# Fitting an antibody to a sulfur carrier protein

How can an antibody cover exposed nonpolar side chains while satisfying the charges and backbone groups around them? That is the problem posed by this site on the molybdopterin synthase sulfur carrier subunit from Calditrichota, where a short charged helix lies beside strands and loops of mixed character.

Target sequence: MKVKLKFFAQLKEAARCSEKEVEMAAGARVADLARLLGEQFPEIDKYLNTVSFAVDNEYATPETPLHEGCEVALIPPISGG

Starting antibody Fv: VH: EVKLLESGPGLVQPSQTLSLTCTVSGFSLTDYGVSWVRQPPGKGLEWIAAISFFDEKSYNSALKSRLSINRDTSKSQVFLKMNSLQTEDTAIYFCTREDLDDFLDYWGPGTMVTVSS VL: DIQMTQSPPSLSASLGDKVTITCQASQDVLQILAWYQQKPGKAPRQLIRYISQLLLGTPSRFSGSGSGRDFSFSISNVASEDIASYYCLQEFSDPTFGAGTKLEIK

Modelled complex:
């Protein structure tokens, strides 16, 4: 199952890309994606406990299922500066 | 002091290629991206292209077959080319800086481009 | 592409009035929404980012609110220097502006 990631703000800076495709097992959920990202992308790992995930432009929970070709946005917390 | 300054041909003919240059100072293109935004006379703002601080390029989907954006970080310049000009491409063209949050925080004064035979 | 429907297209106000401008997005923009002011003959200026965060130098009589797809921008105590066009901008995806609202003082 292919999932497209969208990075914003400091995640985009750390990853040095705005989009990336990852392969997930069938039936994977947002929690599974978060674990994979922490293992495979050390440059963004420190942000993962504070980001919000959105699947197909809708805020998600750890239990939200992923699907083939879905877009997952990683949105860091909005802070003043 | 952060500054952006557009330069371009002023008057061009239909079917020609537009070449615009954005010259920046007070910041590095390796730290901030740049977007191009245009405004036809008496009309609203339209984003047309961007190049990020890591050289990633994006284009307005309606225009992308005619657009090319590039940069020379050593000269502090961003370049926009638009092929196959038409009269509806007449507009003020602005370059603007993208901050880390991708918002457009500093703008140039704009340069008028008139497409007329 | 995300469409931004901004209304009204123009406003006429008296000095001291409160005015409100709205933008509706065709999909959730996940708080990545800004408001811009453009005075006649000038480049746009960012006033607000992240729906409601005023930039340094933005007068406190300007405010933004909203969530999801529905956003509002208000000017309390309208002054003559507020004569301008106002635009919302989403940047969750490729940037799109609202069509703009022209504010005039009567």
């Amino acid at each position: 199952m292919k999932v497209k990631l969208k990075f914003f703000a400091q995640l985009k800076e750390a990853a040095r890309c705005s989009e990336k495709e990852v392969e997930m097992a069938a039936g994977a959920r947002v929690a599974d994606l978060a674990r994979l990202l922490g293992e495979q992308f050390p440059e963004i790992d420190k942000y993962l406990n504070t980001v919000s995930f959105a699947v197909d432009n809708e805020y998600a929970t750890p239990e939200t299922p992923l699907h083939e070709g879905c877009e997952v946005a990683l949105i860091p917390p909005i802070s003043g500066g | 002091e952060v500054k952006l300054l557009e330069s371009g041909p002023g008057l061009v003919q239909p079917s020609q290629t537009l070449s615009l240059t954005c010259t920046v100072s007070g910041f590095s293109l390796t730290d901030y991206g740049v977007s191009w935004v245009r405004q036809p006379p008496g009309k609203g703002l339209e984003w047309i292209a961007a190049i990020s601080f890591f050289d990633e390029k994006s284009y307005n989907s309606a225009l992308k077959s005619r657009l090319s954006i590039n940069r020379d970080t050593s000269k502090s310049q961003v370049f926009l080319k638009m092929n196959s000009l038409q009269t509806e491409d007449t507009a003020i063209y602005f370059c603007t800086r993208e901050d880390l949050d991708d918002f457009l925080d500093y703008w140039g004064p704009g340069t008028m481009v008139t497409v007329s035979s | 592409d995300i469409q931004m429907t901004q209304s009204p297209p123009s406003l006429s106000a008296s000095l001291g009035d409160k005015v409100t401008i709205t933008c509706q997005a065709s999909q959730d923009v996940l708080q990545i929404l800004a408001w811009y002011q453009q005075k006649p003959g000038k480049a746009p200026r960012q006033l607000i980012r992240y729906i409601s965060q005023l930039l340094l130098g933005t007068p406190s009589r300007f405010s933004g609110s909203g969530s999801g797809r529905d956003f509002s921008f208000s000017i309390s105590n309208v002054a003559s220097e507020d004569i301008a066009s106002y635009y919302c901008l989403q940047e969750f995806s490729d940037p799109t502006f609202g069509a703009g609202t022209k504010l005039e003082i009567k």

Nothing here was measured: all structures and effects on binding come from computational prediction. H: and L: mark the antibody's heavy and light chains, and unprefixed residues belong to the target. Numbering is sequential along each chain. Every mutant is made from, and compared with, the best design so far, called the template.

## 1. What follows from H:Glu56 to Asn with L:Gln31 to Thr?

Predicted affinity is far lower, and the model finds no reliable docking arrangement. In the template, H:Glu56 in CDR-H2 hydrogen-bonds to the side chain and backbone of Ser18, while L:Gln31 in CDR-L1 rests against Ile78. Both replacements are shorter and may fall short of those partners, and Asn also lacks the charge.

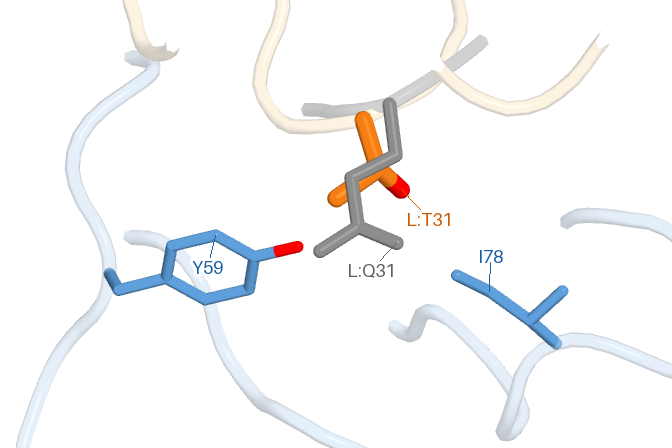
L:Gln31 to Thr near Tyr59 and Ile78, with the old side chain gray, the new one orange and target residues blue. The close-ups each come from a single predicted structure, whose polar contacts are dashed; the text goes by what most predictions agree on, which may be fewer bonds.

## 2. How does H:Glu56 to Tyr fare with H:Asp101 to Gln?

The pair is predicted to destabilize the complex severely, leaving its geometry uncertain. H:Asp101 in CDR-H3 only grazes Ala9 in the template, so suspicion falls on H:Glu56. A bulky phenol probably cannot reproduce the carboxylate's hydrogen bonds to Ser18.

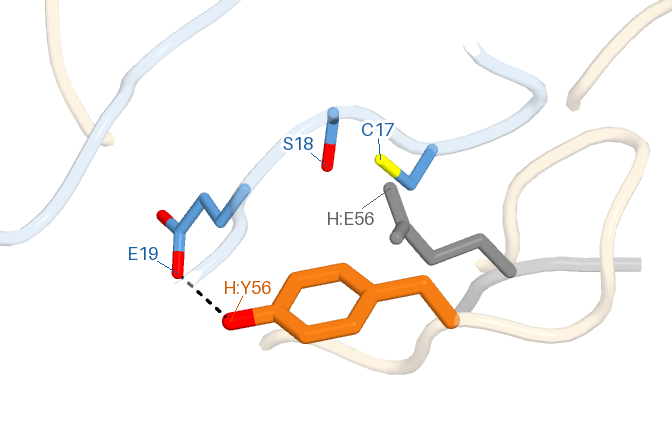
H:Glu56 to Tyr beside Cys17, Ser18 and Glu19.

## 3. What about H:Asp31 to Glu, H:Ser58 to Tyr and L:Gln53 to Thr?

The modelled interaction gets weaker. Position H:31 in CDR-H1 has no lasting contact either way. H:Tyr58 in CDR-H2 gains a hydrogen bond to Ser18, while L:Thr53 in CDR-L2 gives up glutamine's faint contact with Ile78, Ser79 and Gly80. These small shifts do not clearly explain the decline.

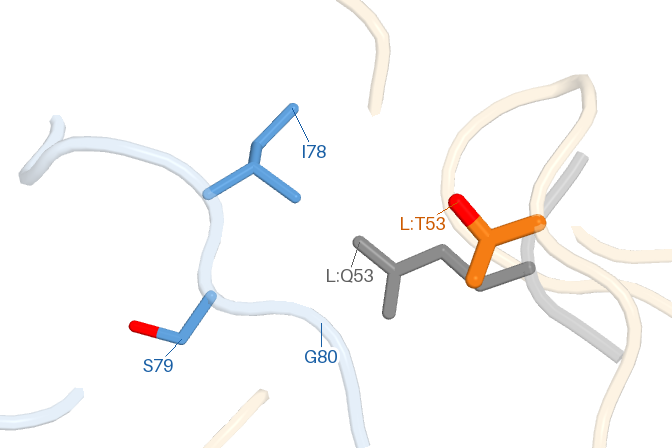
L:Gln53 to Thr near Ile78, Ser79 and Gly80.

## 4. What do H:Leu100 to Ser, L:Leu30 to Phe and L:Glu91 to Ile do?

They are predicted to strengthen binding, and this mutant becomes the template. L:Phe30 in CDR-L1 covers Ala54, Asn57, Tyr59 and Ile75 as leucine did, perhaps more fully with its broad ring. L:Ile91 in CDR-L3 still just brushes Phe8, but removes a charge near that nonpolar side chain.

There are losses too. H:Ser100 in CDR-H3 gives up leucine's packing on Ala9 and Glu13, and L:Phe92 loses its backbone hydrogen bond to Lys6 and its packing on Asn57. No single mutation can be credited.

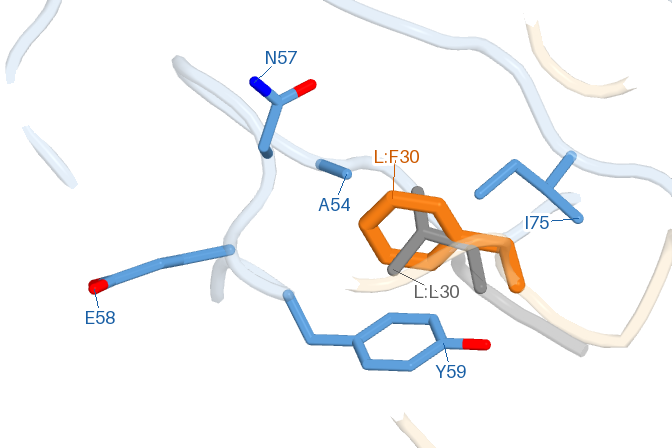
L:Leu30 to Phe among Ala54, Asn57, Glu58, Tyr59 and Ile75.

## 5. What is the effect of H:Asp102 to Trp with L:Asp28 to Thr?

Predicted affinity is about the same, so the template stays. In CDR-H3, H:Trp102 trades a salt bridge with Lys12 for packing along Ala9, Lys12 and Glu13. L:Thr28 in CDR-L1 settles against Asn57, which aspartate only skimmed. Hydrogen bonds also appear from L:Gln31 to the Pro76 backbone and from the L:Phe92 backbone to Lys6. These gains may offset the lost charge pair.

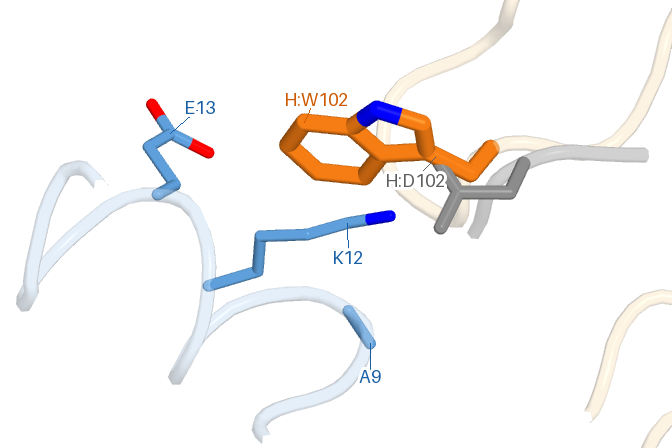
H:Asp102 to Trp beside Ala9, Lys12 and Glu13.

## 6. How do H:Ser100 to Ile and L:Gln53 to Ser compare with the template?

The pair is computed to be roughly neutral and is not kept. H:Ile100 reaches Glu13, and H:Phe53 gains packing on Arg16, but the short L:Ser53 loses the hydrogen bond that glutamine makes to the Ser79 backbone in this template. The changes may cancel, or each may matter little.

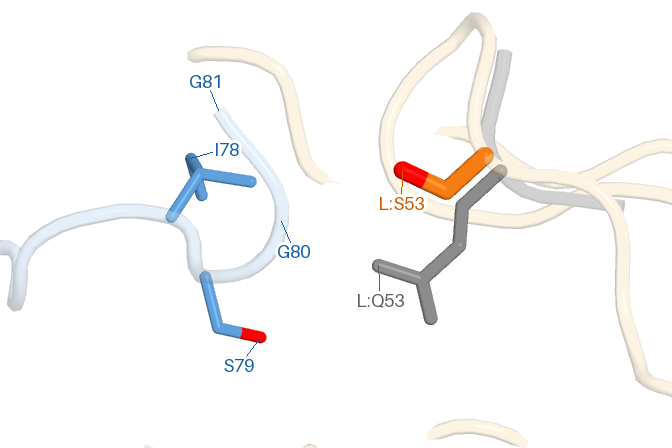
L:Gln53 to Ser near Ile78, Ser79, Gly80 and Gly81.

## 7. What happens with L:Tyr50 to Pro and L:Phe92 to His?

The modelled interaction gets much weaker. L:Pro50 still meets Ile78, though proline may distort CDR-L2. In CDR-L3, the smaller, more polar L:His92 keeps Phe8 but loses Ala73. L:Ile32 also leaves Phe8, and L:Gln53 loses its bond to Ser79. A new hydrogen bond from H:Asp102 to the Ala9 backbone apparently cannot compensate.

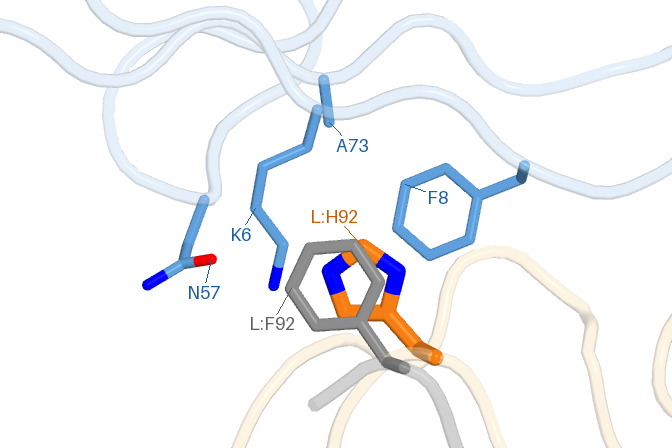
L:Phe92 to His among Lys6, Phe8, Asn57 and Ala73.

## 8. What comes of H:Ser100 to Arg with L:Ser93 to His?

Predicted binding is essentially unchanged, and the template stands. H:Arg100 forms a salt bridge with Glu13, L:His93 in CDR-L3 brushes Asn57 where serine brushed Lys6, and L:Phe92 adds packing on Ile75. The salt bridge may earn little because both charges must shed water to pair.

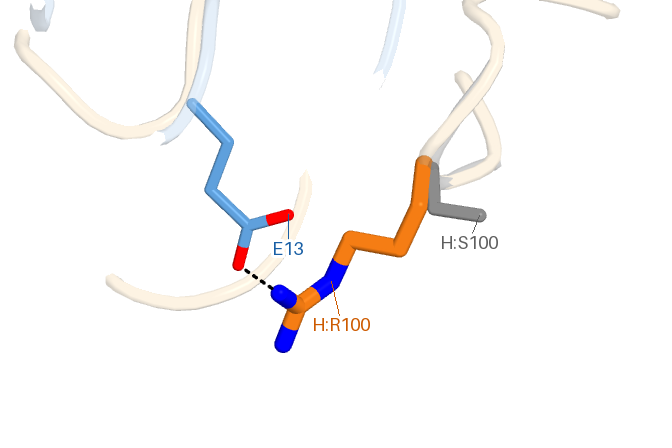
H:Ser100 to Arg beside Glu13.

## 9. How does L:Gln27 to Phe fare with L:Phe92 to Met?

This combination is computed to be unfavorable. In CDR-L1, L:Phe27 cannot make glutamine's hydrogen bond to Asn57. L:Met92 keeps Phe8 and makes a backbone hydrogen bond to Lys6, but loses Ala73. A flexible chain may fill this space less well than a flat ring.

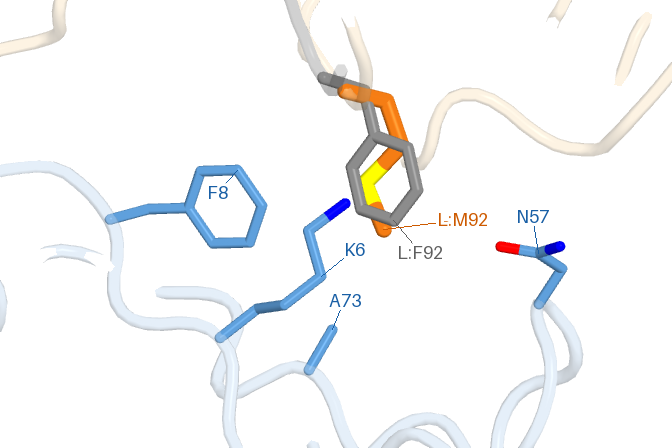
L:Phe92 to Met among Lys6, Phe8, Asn57 and Ala73.

## 10. And L:Gln27 to Arg with L:Phe92 to Ile?

These mutations are predicted to weaken binding. L:Arg27 lies against Asn57 without the hydrogen bond. L:Ile92 keeps Phe8 and bonds to Lys6 through its backbone, but misses Ala73. L:Ile32 also loses Phe8, while H:Glu56 gains packing on Cys17. Nonpolar character alone may not suffice at L:92, although the change at L:27 clouds that reading.

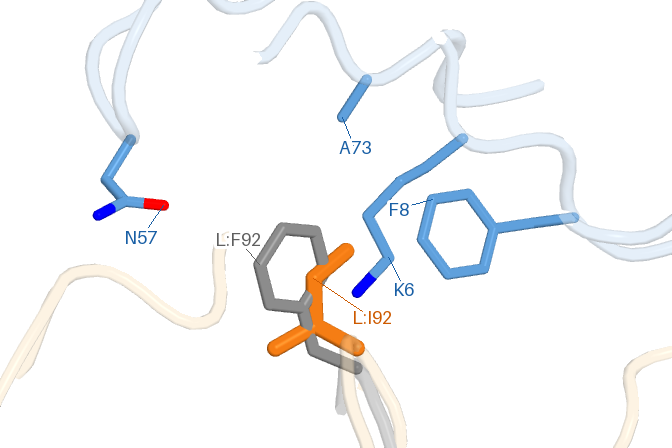
L:Phe92 to Ile among Lys6, Phe8, Asn57 and Ala73.

## 11. What follows from H:Glu56 to Arg, H:Ser100 to Trp and L:Ile91 to Arg?

Predicted affinity drops sharply, and no dependable binding mode emerges. H:Arg56 reverses the charge that faced Ser18, H:Trp100 adds bulk near Ala9, and L:Arg91 puts a charge near Phe8. Any could contribute, but replacing H:Glu56 is the feature shared with mutants 1 and 2.

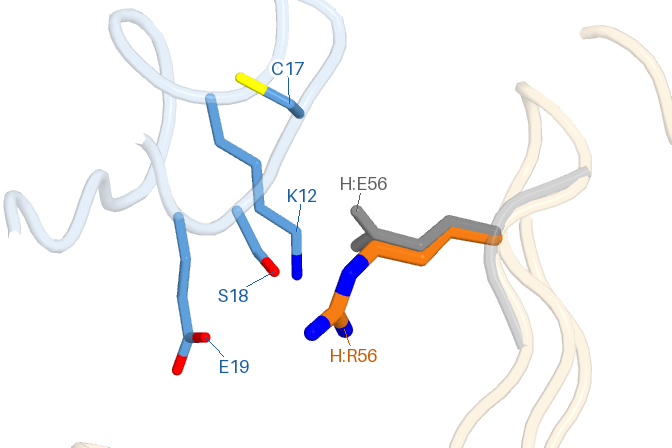
H:Glu56 to Arg, laid onto the template's pose, near Lys12, Cys17, Ser18 and Glu19.

## 12. What do H:Asp101 to Glu and L:Phe92 to Arg do?

They are predicted to destabilize the complex. The longer H:Glu101 packs on Ala9, which aspartate only grazed. L:Arg92 keeps Phe8 and hydrogen-bonds to Asn57, but loses Ala73. Placing a positive charge against nonpolar surface, close to Lys6, may cost more than the new bond returns.

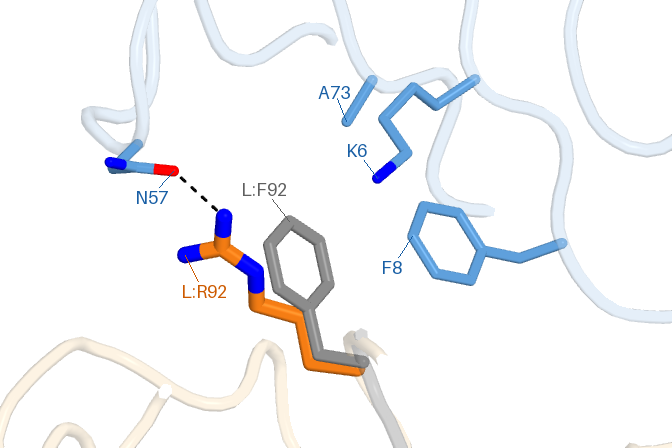
L:Phe92 to Arg among Lys6, Phe8, Asn57 and Ala73.

## 13. What about H:Phe53 to Trp, H:Asp102 to Thr and L:Phe30 to Arg?

The mutant is computed to be highly unfavorable and cannot be placed on the target with confidence. H:Trp53 enlarges the CDR-H2 ring that lay on Glu13, H:Thr102 cannot form the Lys12 salt bridge, and L:Arg30 brings charge to the patch around Ala54 and Ile75. Mutant 5 tolerates losing that salt bridge, which makes L:Arg30 a plausible suspect.

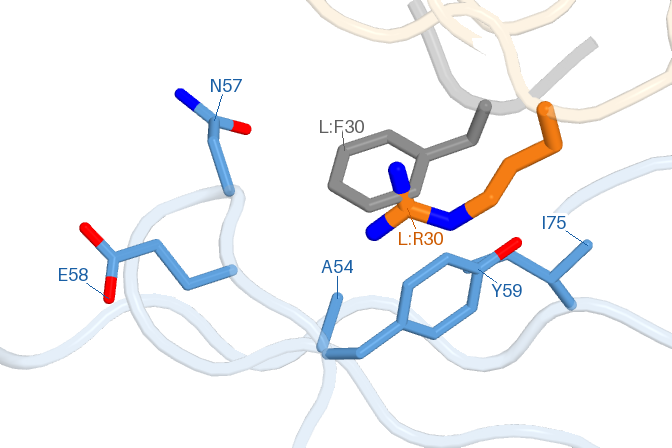
L:Phe30 to Arg among Ala54, Asn57, Glu58, Tyr59 and Ile75.

## 14. What is the effect of H:Phe53 to Trp with L:Ile91 to Trp?

Predicted affinity is lower. H:Trp53 adds a hydrogen bond to Glu13 and packing on Arg16, while L:Trp91 gains no more contact with Phe8 than isoleucine had. H:Ser100 now packs on Ala9 and Glu13, but H:Asp102 loses its salt bridge with Lys12. The larger rings may nudge CDR-H3 out of position.

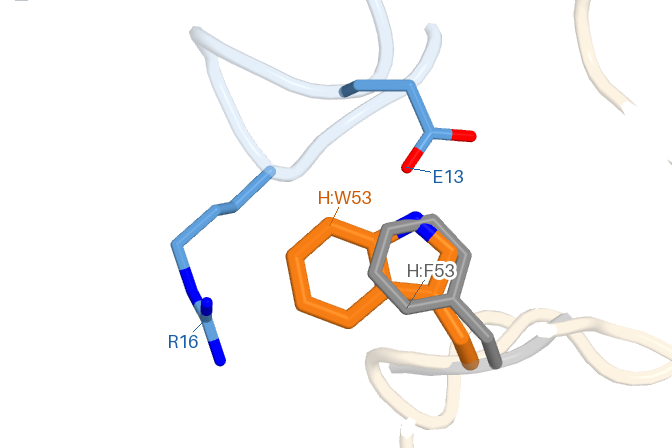
H:Phe53 to Trp beside Glu13 and Arg16.

## 15. What happens with H:Ser58 to Lys and L:Gln31 to His?

The modelled interaction gets stronger, and both mutations enter the template. L:His31 keeps the packing on Ile78 and adds a hydrogen bond to the Pro76 backbone, a double role that suits a flat, polar ring. H:Lys58, unlike serine, just reaches Ser18 and Glu19, where opposite charges may help. L:Phe92 also regains its bond to Lys6 and its packing on Asn57.

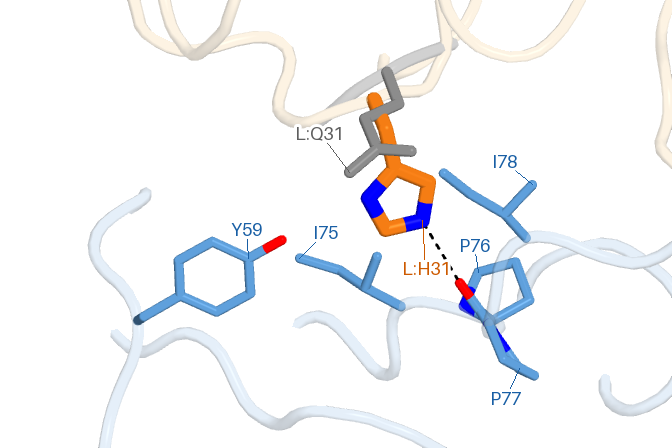
L:Gln31 to His near Tyr59, Ile75, Pro76, Pro77 and Ile78.

## 16. What comes of L:Ile32 to Leu with L:Gln53 to Thr?

The pair is predicted to stabilize the complex and is kept. L:Leu32 in CDR-L1 retains Phe8 and also reaches Pro76, perhaps because it branches farther from the backbone. L:Thr53 loses the Ser79 hydrogen bond and only brushes Ile78. Since it also appears in the unfavorable mutant 3, leucine is the likelier, though unproven, source of the gain.

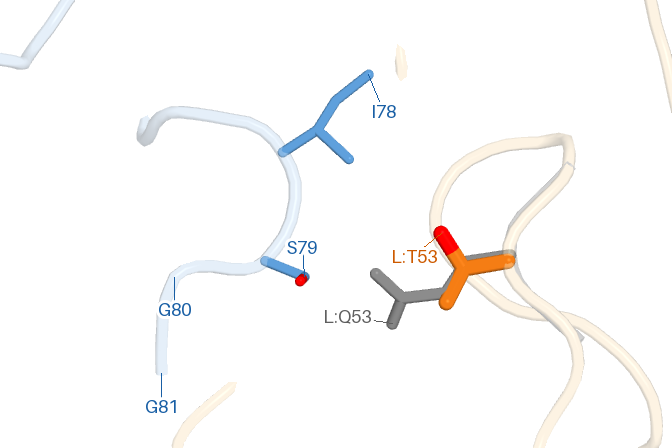
L:Gln53 to Thr near Ile78, Ser79, Gly80 and Gly81.

## What the predictions favor

Mutant 16 is the best design overall, with a confidently modelled interface and far higher predicted affinity than the start. It carries H:Lys58, H:Ser100, L:Phe30, L:His31, L:Leu32, L:Thr53 and L:Ile91.

Final antibody Fv: VH: EVKLLESGPGLVQPSQTLSLTCTVSGFSLTDYGVSWVRQPPGKGLEWIAAISFFDEKKYNSALKSRLSINRDTSKSQVFLKMNSLQTEDTAIYFCTREDSDDFLDYWGPGTMVTVSS VL: DIQMTQSPPSLSASLGDKVTITCQASQDVFHLLAWYQQKPGKAPRQLIRYISTLLLGTPSRFSGSGSGRDFSFSISNVASEDIASYYCLQIFSDPTFGAGTKLEIK

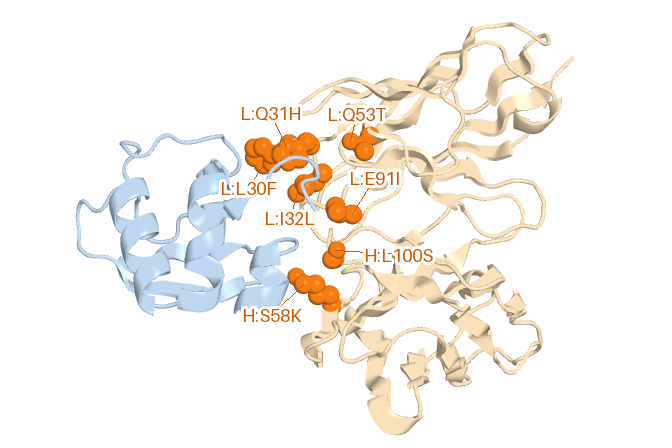
The final complex, with the target pale blue, the antibody pale orange and side chains that differ from the start as orange spheres.

On the light chain, the predictions favor close nonpolar packing: phenylalanine at L:30 over Ala54, Tyr59 and Ile75, phenylalanine at L:92 spanning Phe8 and Ala73, leucine at L:32 against Phe8 and Pro76, and tyrosine at L:50 on Ile78. Histidine at L:31 adds a polar partner for the Pro76 backbone.

On the heavy chain, they favor glutamate at H:56 to hydrogen-bond with Ser18, and phenylalanines at H:53 and H:54 along the stretch from Lys12 to Cys17. Aspartate at H:102 pairs with Lys12, although tryptophan is tolerated, and H:100 accepts varied side chains.

Because mutations always come in groups, the warnings are inferences. The predictions argue against replacing H:Glu56 or L:Phe92, putting proline at L:50 or tryptophan at H:53, and bringing charge onto the nonpolar patches, even when it buys a new hydrogen bond.